# Mutating an antibody Fv against a putative pterin-4-alpha-carbinolamine dehydratase

A methionine, long and nonpolar, stood out among the small and charged residues of a mostly helical site on the target, a putative pterin-4-alpha-carbinolamine dehydratase from Pseudomonadaceae. The binder was an antibody Fv. All structures here were computer models of the complex, and all outcomes were predicted from them rather than measured.

Target sequence: MSDAQPSQVQAAAAEESRVSDEELTTLLEQIPDWNIRVRNGVKQLEKVYGFKDFKQALNFVNAVGGMAEKANHHPALLLEWGQVTVTWWSHEIKGLHPRDFQLASRTDELSK

Starting Fv: VH: EVQLLESGGGLVQPGGSLRLSCAASGFTFSDYTMSWVRQAPGKGLEWVSAIYGDGGTSYYADSVKGRFTISRDNSKNTLYLQMNSLRDEDTAVYYCAKLGDWALGTDGDDWGQGTLVTVSS VL: DIQMTQSPSSLSASVGDRVTITCQASQDIHKFLNWYQQRPGKAPKLLIFEADKLHTGVPSRFSGSGSGTDFTFTISSLQPEDIATYYCQQDMFYPFTFGQGTKLEIK

Predicted starting complex, target first:
């Protein structure tokens, strides 16, 4: 009988890869307009951006999409008239990794 | 130091096949998207293909779709390009490239020296 | 596919001249633009990424500017070693297409 299941080993490794609560506080100070959201037990970085109209919001979605493709790391993007909600997290660890904070910061640069 | 060494070029007849290799060192190979770019004699640069670090997703230029297959072996730090149904217009120097990571903002692309493929009757 | 159009296709200039090359994208690519130098017989070398960031070790006489669809590459004071063909490339969406190139010669 196995005392440790493969899923239990994967869960422990994922937890060790996640940003700790102490690291989270420090990293968030570098991206002050971003918020932590928890969905189905998964911490995510989220920010809402405003735009003059739908075309400008769509153009921003495309820019974030381009960054995500080159980085091989993809956010959730919710496009509405004049508004885009961007959500970063790491699917493979079901939480936040330092790279999510880097991409959040670069997303801010794309919005300017 | 990033090093990219292409090999496997040569002379081949139209309709033939050839496999290019690119040996990589000086970086964590599995972390980076890799790409092939080609240049026909006297012509400009043409992007050919790219493959993500984990080997999960690949992209191709329309001019090579269905004929070329990009792949990688992360245990050997090697990138491949399988070229089938070769045509005269595939004659080019083929460059291996390590793509920079836009999210980091500090890495640029690195390129090998290229390997010549000649498709001629 | 995003088409990249460079202008001019060739130019000739004297040492010390300011040289400007332009690149136009067929759609908005924000700042996802690279500039490459290819000296005769050599592999291409990245000079500028993200439209205006100098790659490590690139001399400060090289610069880039622009965003969206219109981009400019400048050599502030041309040197003899700058004889090369220069390419722009977009890296927003696959396929990551190149401009046709600009061949630069010294008078």
């Amino acid at each position: 009988m196995s005392d440790a299941q493969p899923s239990q080993v994967q869960a422990a490794a994922a937890e060790e890869s996640r940003v700790s609560d102490e690291e989270l506080t420090t990293l968030l100070e570098q991206i002050p307009d971003w918020n932590i959201r928890v969905r189905n037990g998964v911490k995510q970085l989220e920010k809402v951006y405003g735009f003059k109209d739908f075309k400008q919001a769509l153009n921003f979605v495309n820019a974030v999409g381009g960054m995500a493709e080159k980085a091989n790391h993809h956010p959730a993007l919710l496009l509405e008239w004049g508004q885009v909600t961007v959500t970063w997290w790491s699917h493979e660890i079901k939480g936040l990794h330092p790279r999510d904070f880097q991409l959040a910061s670069r997303t801010d640069e794309l919005s300017k | 130091e990033v090093q990219l060494l292409e090999s496997g070029g040569g002379l081949v007849q139209p309709g033939g096949s050839l496999r290019l290799s690119c040996a990589a060192s000086g970086f964590t190979f599995s972390d980076y998207t890799m790409s092939w770019v080609r240049q026909a004699p006297g012509k400009g640069l043409e992007w050919v293909s790219a493959i993500y670090g984990d080997g999960g997703t690949s992209y191709y230029a329309d001019s090579v779709k269905g004929r070329f297959t990009i792949s990688r072996d992360n245990s050997k730090n090697t990138l491949y390009l399988q070229m089938n149904s070769l045509r005269d217009e595939d004659t080019a120097v083929y460059y291996c490239a390590k793509l920079g990571d836009w999210a980091l903002g500090t890495d640029g692309d690195d390129w090998g020296q290229g390997t010549l493929v000649t498709v001629s009757s | 596919d995003i088409q990249m159009t460079q202008s001019p296709s060739s130019l000739s200039a004297s040492v010390g001249d300011r040289v400007t090359i332009t690149c136009q994208a067929s759609q908005d690519i924000h700042k996802f633009l690279n500039w490459y130098q290819q000296r005769p017989g050599k592999a291409p070398k990245l000079l500028i990424f993200e439209a205006d960031k100098l790659h490590t070790g690139v001399p400060s006489r090289f610069s880039g500017s622009g965003s969206g669809t219109d981009f400019t590459f400048t050599i502030s004071s041309l040197q003899p070693e700058d004889i090369a063909t220069y390419y722009c490339q977009q890296d927003m969406f696959y396929p990551f297409t190149f401009g046709q190139g600009t061949k630069l010669e010294i008078k």

The prefixes H: and L: mark the binder's heavy and light chains, and unprefixed residues belong to the target. Numbering is sequential along each chain. Each mutant was built on and compared with the baseline, the best design up to that point.

## H:p.Ala103Ser + L:p.Asp28Asn

The H:p.Ala103Ser + L:p.Asp28Asn mutant ranked lower than the starting design. In CDR-H3, serine kept alanine's contact with Leu103, but neighboring H:Trp102 lost its backbone hydrogen bond to Arg106. In CDR-L1, asparagine grazed Asn59, where aspartate had made no lasting contact. A hydroxyl may have been a poor partner for leucine, although neither mutation was tested alone.

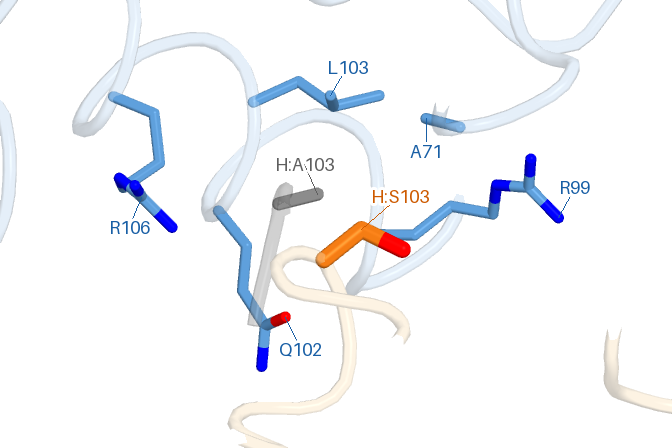
H:p.Ala103Ser is shown with the old side chain in gray, the new one in orange, and target residues including Arg99, Leu103 and Arg106 in blue. Throughout, dashed lines are the polar contacts of just the one model drawn; only those that persist from model to model count as bonds in the text.

## H:p.Trp102Gly + L:p.His30Phe

Combining H:p.Trp102Gly + L:p.His30Phe was predicted to diminish binding. The CDR-H3 tryptophan had rested against Met67, Lys70, Arg106 and Leu110, whereas glycine kept only the backbone hydrogen bond to Arg106. In CDR-L1, phenylalanine retained histidine's contact with Ala63 and also reached Asn59. Uncovering the surface beneath the tryptophan was a plausible cost.

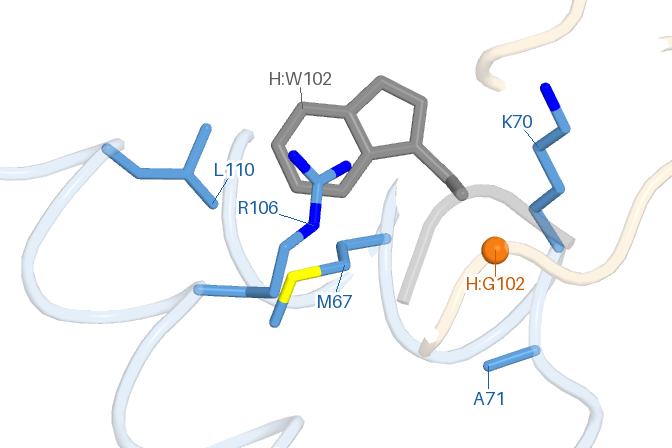
H:p.Trp102Gly is shown with Met67, Lys70, Arg106 and Leu110.

## L:p.Phe32Ile

On its own, L:p.Phe32Ile was expected to reduce affinity sharply. This CDR-L1 phenylalanine had covered Ala63, Gly66, Met67 and Leu110, and with isoleucine the complex could not be modeled reliably. A flat ring can lie close to a helix where alanine and glycine leave room, a fit that a branched side chain probably could not reproduce.

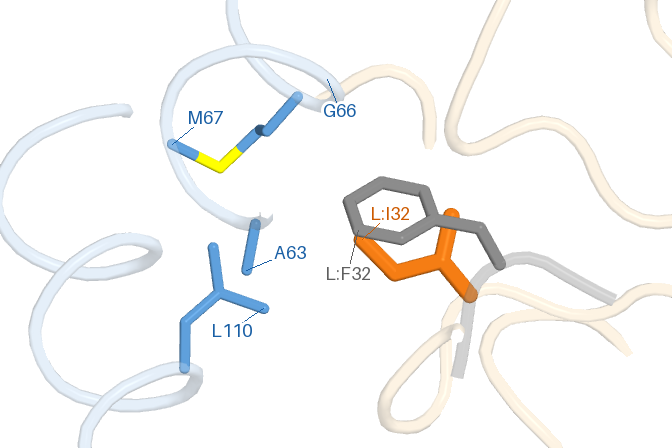
L:p.Phe32Ile appears beside Ala63, Gly66, Met67 and Leu110.

## L:p.His30Phe + L:p.Phe93Glu

The pair L:p.His30Phe + L:p.Phe93Glu was computed to be unfavorable. L:Phe30 again added Asn59 to the Ala63 contact, while glutamate in CDR-L3 gave up the old ring's contacts with Asn62 and Gly66. H:Trp102 also drew away from Leu110. Either the lost packing or L:Phe30 itself could have been responsible.

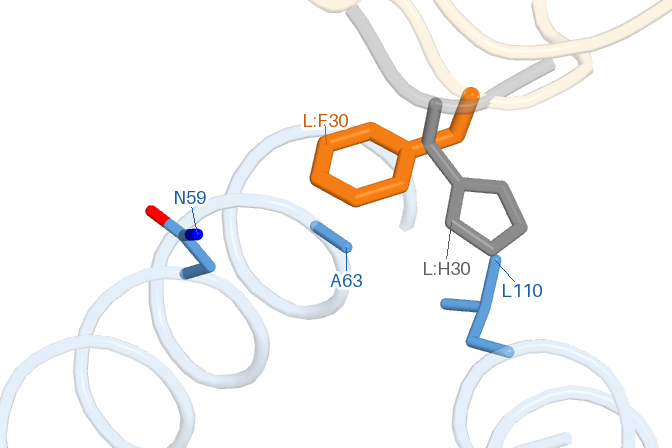
L:p.His30Phe is drawn with Asn59, Ala63 and Leu110.

## H:p.Tyr59Gly

H:p.Tyr59Gly was computed to be roughly neutral and was not adopted. Removing the CDR-H2 tyrosine eliminated a hydrogen bond to Glu69, and H:Trp102 lost touch with Leu110. Neither contact seemed essential, perhaps in the first case because water can readily replace an exposed hydrogen bond.

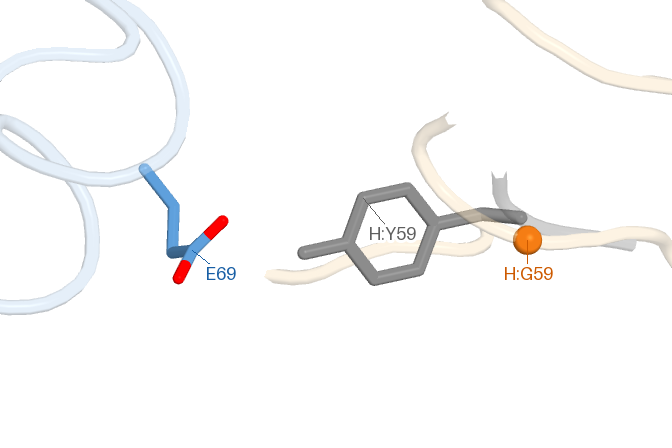
H:p.Tyr59Gly is shown next to Glu69.

## L:p.Asp91Thr + L:p.Phe93Tyr

Together, L:p.Asp91Thr + L:p.Phe93Tyr were predicted to diminish binding. In CDR-L3, aspartate had lain against Lys70 and formed a salt bridge with it, while threonine offered only a hydrogen bond. Tyrosine did not maintain phenylalanine's contacts with Asn62 and Gly66. Losing the charge pair was a likely cost, though the two effects could not be separated.

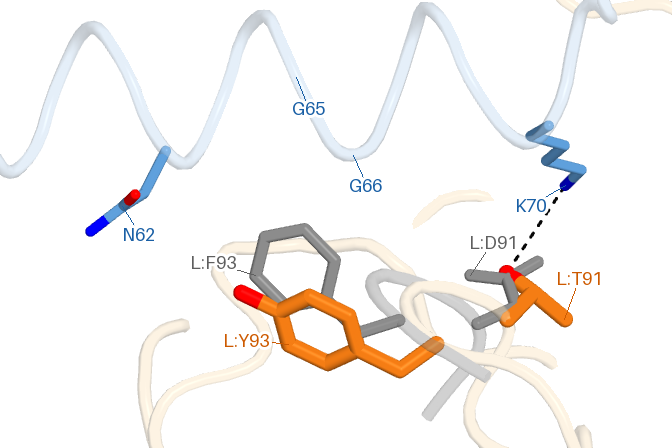
L:p.Asp91Thr + L:p.Phe93Tyr appear with Asn62, Gly66 and Lys70.

## H:p.Trp102Pro

H:p.Trp102Pro was expected to enhance affinity, and this mutant became the baseline. Proline kept the contacts with Met67 and Lys70 and added Ala71, while giving up Leu110 and both the packing and the hydrogen bond at Arg106. Because proline restricts the backbone, it may have held CDR-H3 in a suitable shape. Glycine, tried earlier, had offered neither rigidity nor a nonpolar surface.

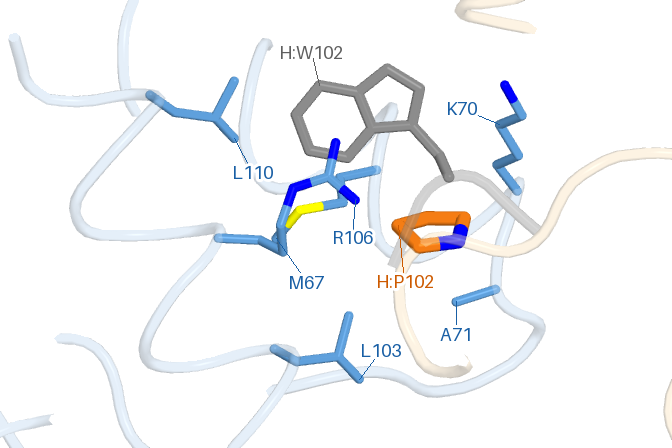
H:p.Trp102Pro is drawn among Met67, Lys70, Ala71, Arg106 and Leu110.

## H:p.Asp101Leu

Adding H:p.Asp101Leu gave a mutant that ranked lower than the new baseline. Leucine settled against Ala71, which aspartate had only brushed, and contacts shifted along CDR-H3. H:Ala103 reached Met67, H:Leu104 met Gln102, and the H:Pro102 backbone bonded to Arg106. However, the proline left Met67, Lys70 and Ala71, suggesting that the new contacts came at the price of a better loop placement.

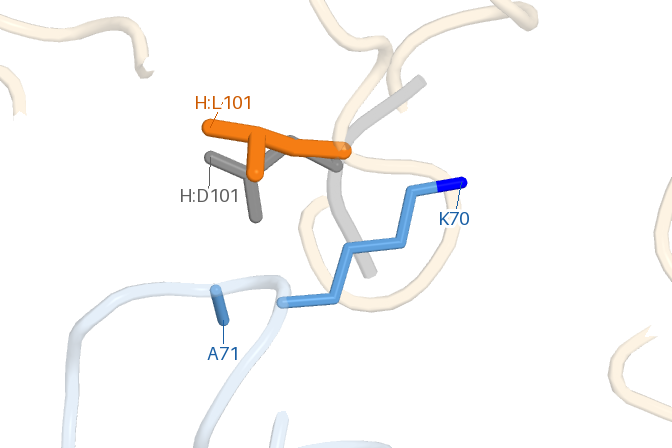
H:p.Asp101Leu is shown with Lys70 and Ala71.

## H:p.Tyr52Asp + L:p.Lys53His

H:p.Tyr52Asp + L:p.Lys53His was computed to be strongly unfavorable. The CDR-H2 tyrosine had hydrogen-bonded to both the backbone and side chain of Glu69 and leaned on Asn72, whereas aspartate only bonded to Asn72. In CDR-L2, histidine lost lysine's salt bridge to Glu109, though it also relieved a like-charge approach to Arg106. Placing an acid near Glu69 may have compounded the losses.

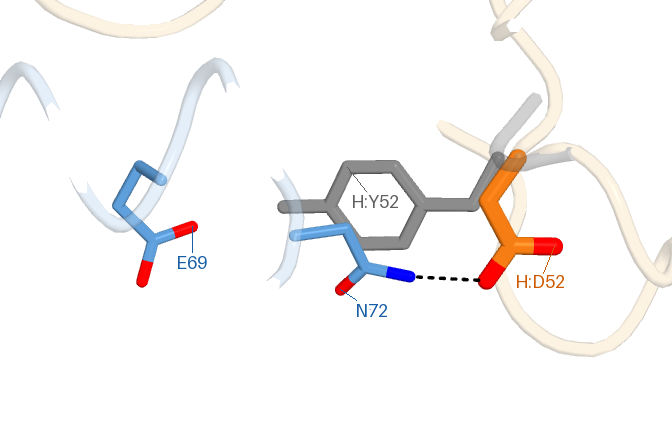
H:p.Tyr52Asp appears beside Glu69 and Asn72.

## L:p.Phe32Trp

L:p.Phe32Trp was predicted to diminish binding. Tryptophan kept Met67 and Leu110, reached Lys70 and hydrogen-bonded to the Ala63 backbone, but no longer lay against Ala63 and Gly66. Elsewhere, H:Asp101 gained contact with Ala71 and L:His30 with Leu110. Taken with the isoleucine result, this suggested that phenylalanine's shape mattered more than extra contacts.

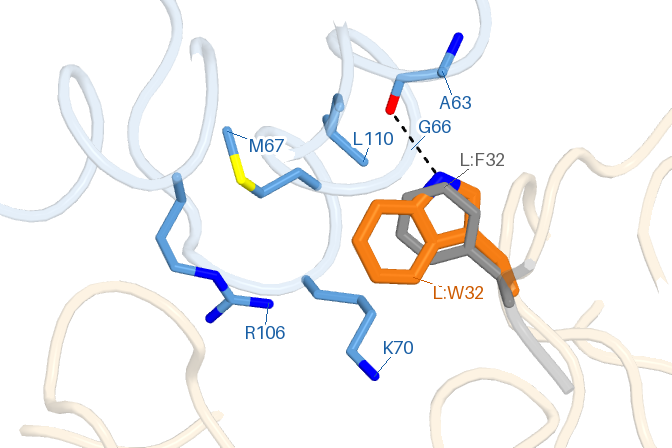
L:p.Phe32Trp is drawn with Ala63, Gly66, Met67, Lys70 and Leu110.

## H:p.Leu104Ile

With H:p.Leu104Ile, predicted affinity was essentially unchanged, and the baseline stayed. This CDR-H3 leucine had only skimmed Gln102, and isoleucine made no persistent contact, so there was apparently little to lose.

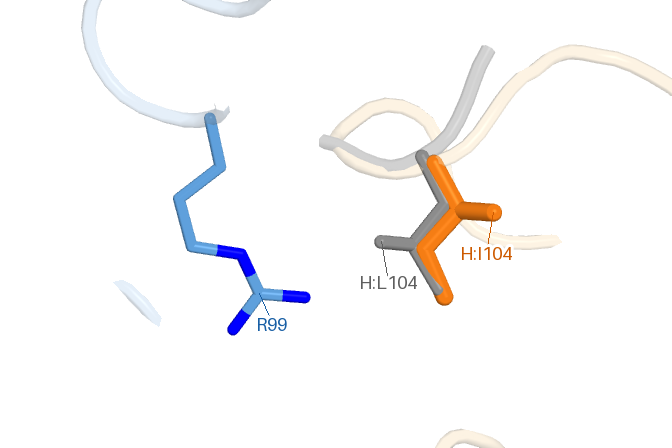
H:p.Leu104Ile is shown with Arg99.

## H:p.Asp101Phe + H:p.Pro102Val

The H:p.Asp101Phe + H:p.Pro102Val mutant ranked far lower. Phenylalanine took over proline's place against Met67, Lys70 and Ala71, leaving valine without a stable partner. H:Ala103 lost Leu103, while H:Leu104 met Gln102 and Leu103 and L:His30 bonded to Asn59. Covering the same patch from another position seemed a poor substitute for the proline-containing loop.

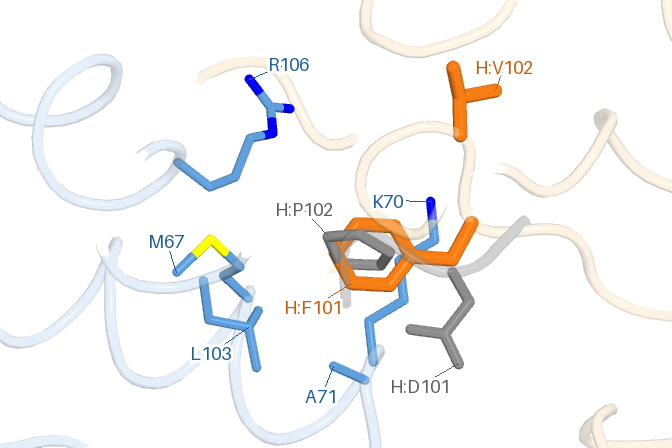
H:p.Asp101Phe + H:p.Pro102Val appear with Met67, Lys70, Ala71 and Leu103.

## L:p.Met92Phe + L:p.Phe93Glu

L:p.Met92Phe + L:p.Phe93Glu was predicted to boost binding, and both mutations joined H:Pro102 in the baseline. Methionine had touched only Asn62, whereas L:Phe92 covered Gly66 as well. L:Phe93 had by then been only grazing those residues, and the glutamate made no lasting contact. Since that glutamate had also appeared in a lower-ranked mutant, the new ring over glycine was the likelier contributor, although it was never tested alone.

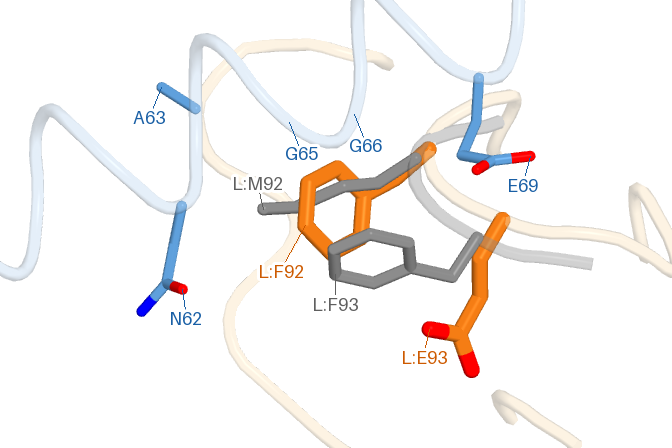
L:p.Met92Phe + L:p.Phe93Glu are drawn with Asn62, Ala63, Gly66 and Glu69.

## L:p.Phe32Leu + L:p.Glu50Ser

Introducing L:p.Phe32Leu + L:p.Glu50Ser was expected to reduce affinity. Leucine retained only Gly66 from phenylalanine's patch. In CDR-L2, serine removed the salt bridge to Arg106, and L:Lys53 lost its bridge to Glu109, with the like-charge approaches at both positions also disappearing. A new hydrogen bond from L:His30 to Asn59 and contact between L:Phe96 and Lys70 apparently did not compensate.

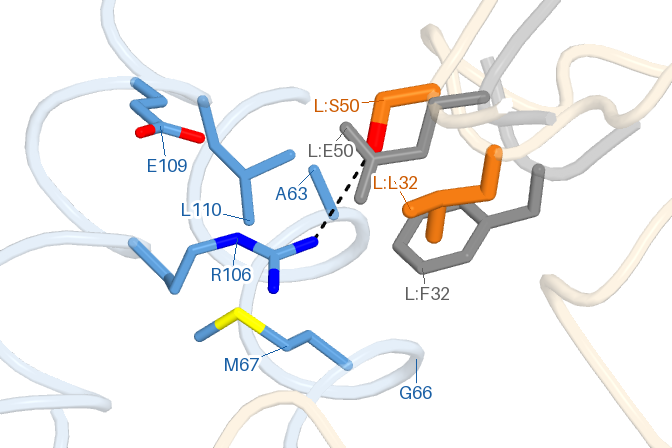
L:p.Phe32Leu + L:p.Glu50Ser are shown with Gly66, Met67, Arg106 and Glu109.

## H:p.Asp101Ala + H:p.Ala103Gly

The combination H:p.Asp101Ala + H:p.Ala103Gly was computed to be highly unfavorable. In the baseline, H:Asp101 had lightly touched Ala71 and H:Ala103 had sat against Leu103. The mutant gave no trustworthy model, so its contacts could not be compared. Glycine may have both removed a useful methyl group and loosened CDR-H3.

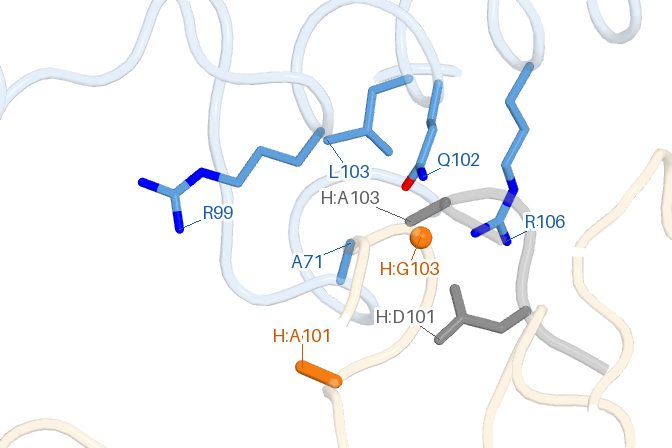
H:p.Asp101Ala + H:p.Ala103Gly appear with Ala71, Arg99 and Leu103.

## H:p.Pro102Phe + L:p.Glu50Thr

H:p.Pro102Phe + L:p.Glu50Thr was predicted to diminish binding greatly. Phenylalanine lay against Arg106 instead of proline's partners Met67, Lys70 and Ala71. Threonine lost glutamate's salt bridge to Arg106, and L:Phe32 slipped off Gly66. Disturbing the loop's fit and a charge pair at once could have accounted for the large drop.

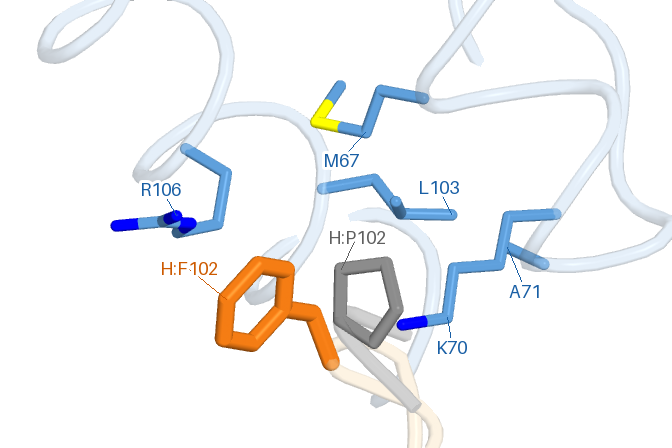
H:p.Pro102Phe is drawn among Met67, Lys70, Ala71 and Arg106.

## H:p.Leu99Asp + L:p.His55Gln

The H:p.Leu99Asp + L:p.His55Gln mutant ranked higher and became the baseline. Neither position, in CDR-H3 and CDR-L2 respectively, made sustained contact with the target before or after. Elsewhere, H:Asp101 formed a salt bridge with Arg99, the H:Pro102 backbone bonded to Arg106, and L:Phe96 met Lys70, while H:Pro102 left Met67 and L:Phe32 left Gly66. An indirect adjustment of the loops was plausible, but the contacts did not reveal which mutation mattered.

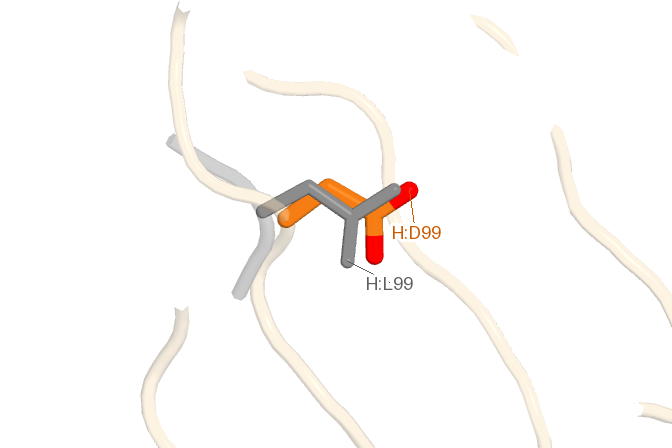
H:p.Leu99Asp is shown with no target residue near enough to draw.

## The resulting design

The best design carried H:p.Leu99Asp + H:p.Trp102Pro + L:p.His55Gln + L:p.Met92Phe + L:p.Phe93Glu. It ranked far higher than the starting Fv, and its interface was modeled with confidence.

Final Fv: VH: EVQLLESGGGLVQPGGSLRLSCAASGFTFSDYTMSWVRQAPGKGLEWVSAIYGDGGTSYYADSVKGRFTISRDNSKNTLYLQMNSLRDEDTAVYYCAKDGDPALGTDGDDWGQGTLVTVSS VL: DIQMTQSPSSLSASVGDRVTITCQASQDIHKFLNWYQQRPGKAPKLLIFEADKLQTGVPSRFSGSGSGTDFTFTISSLQPEDIATYYCQQDFEYPFTFGQGTKLEIK

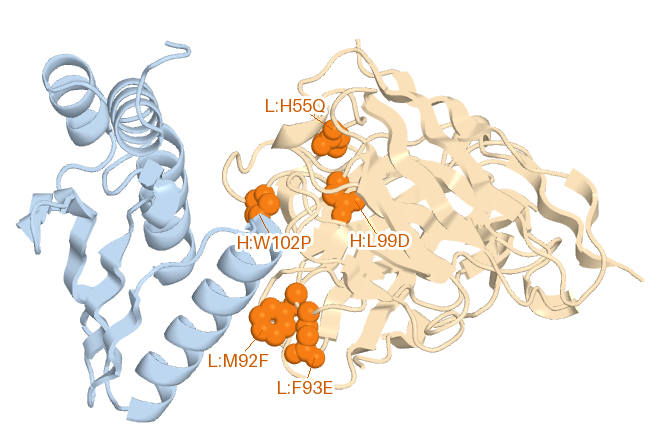
The whole final complex is shown with the target in pale blue, the binder in pale orange and the mutated side chains as orange spheres.

## What the predictions favored for this target

The predictions favored a close fit to the helical surface from Asn62 to Ala71. The clearest evidence came from single mutations: phenylalanine outranked both isoleucine and tryptophan at L:32, over Ala63, Met67 and Leu110, and compact, rigid proline outranked tryptophan at H:102, beside Lys70 and Ala71. Paired mutations also pointed to an aromatic ring at L:92, over Asn62 and Gly66, and to alanine at H:103, against Leu103.

Around that core, the favored designs kept complementary polar partners: H:Tyr52 for Glu69, L:Asp91 for Lys70, L:Glu50 for Arg106 and L:Lys53 for Glu109, although each was changed only alongside another mutation. They also kept H:Asp101, which paired with Arg99 in the final model. H:Tyr59 and H:Leu104 tolerated the replacements tried, and H:Asp99 with L:Gln55 appeared to help indirectly.

The changes to avoid, by these predictions, were reshaping L:Phe32, putting bulky nonpolar residues at H:101, and the combinations that placed glycine in CDR-H3, replaced its proline or removed salt bridges. Extra contacts were not favored when they displaced residues that already fitted.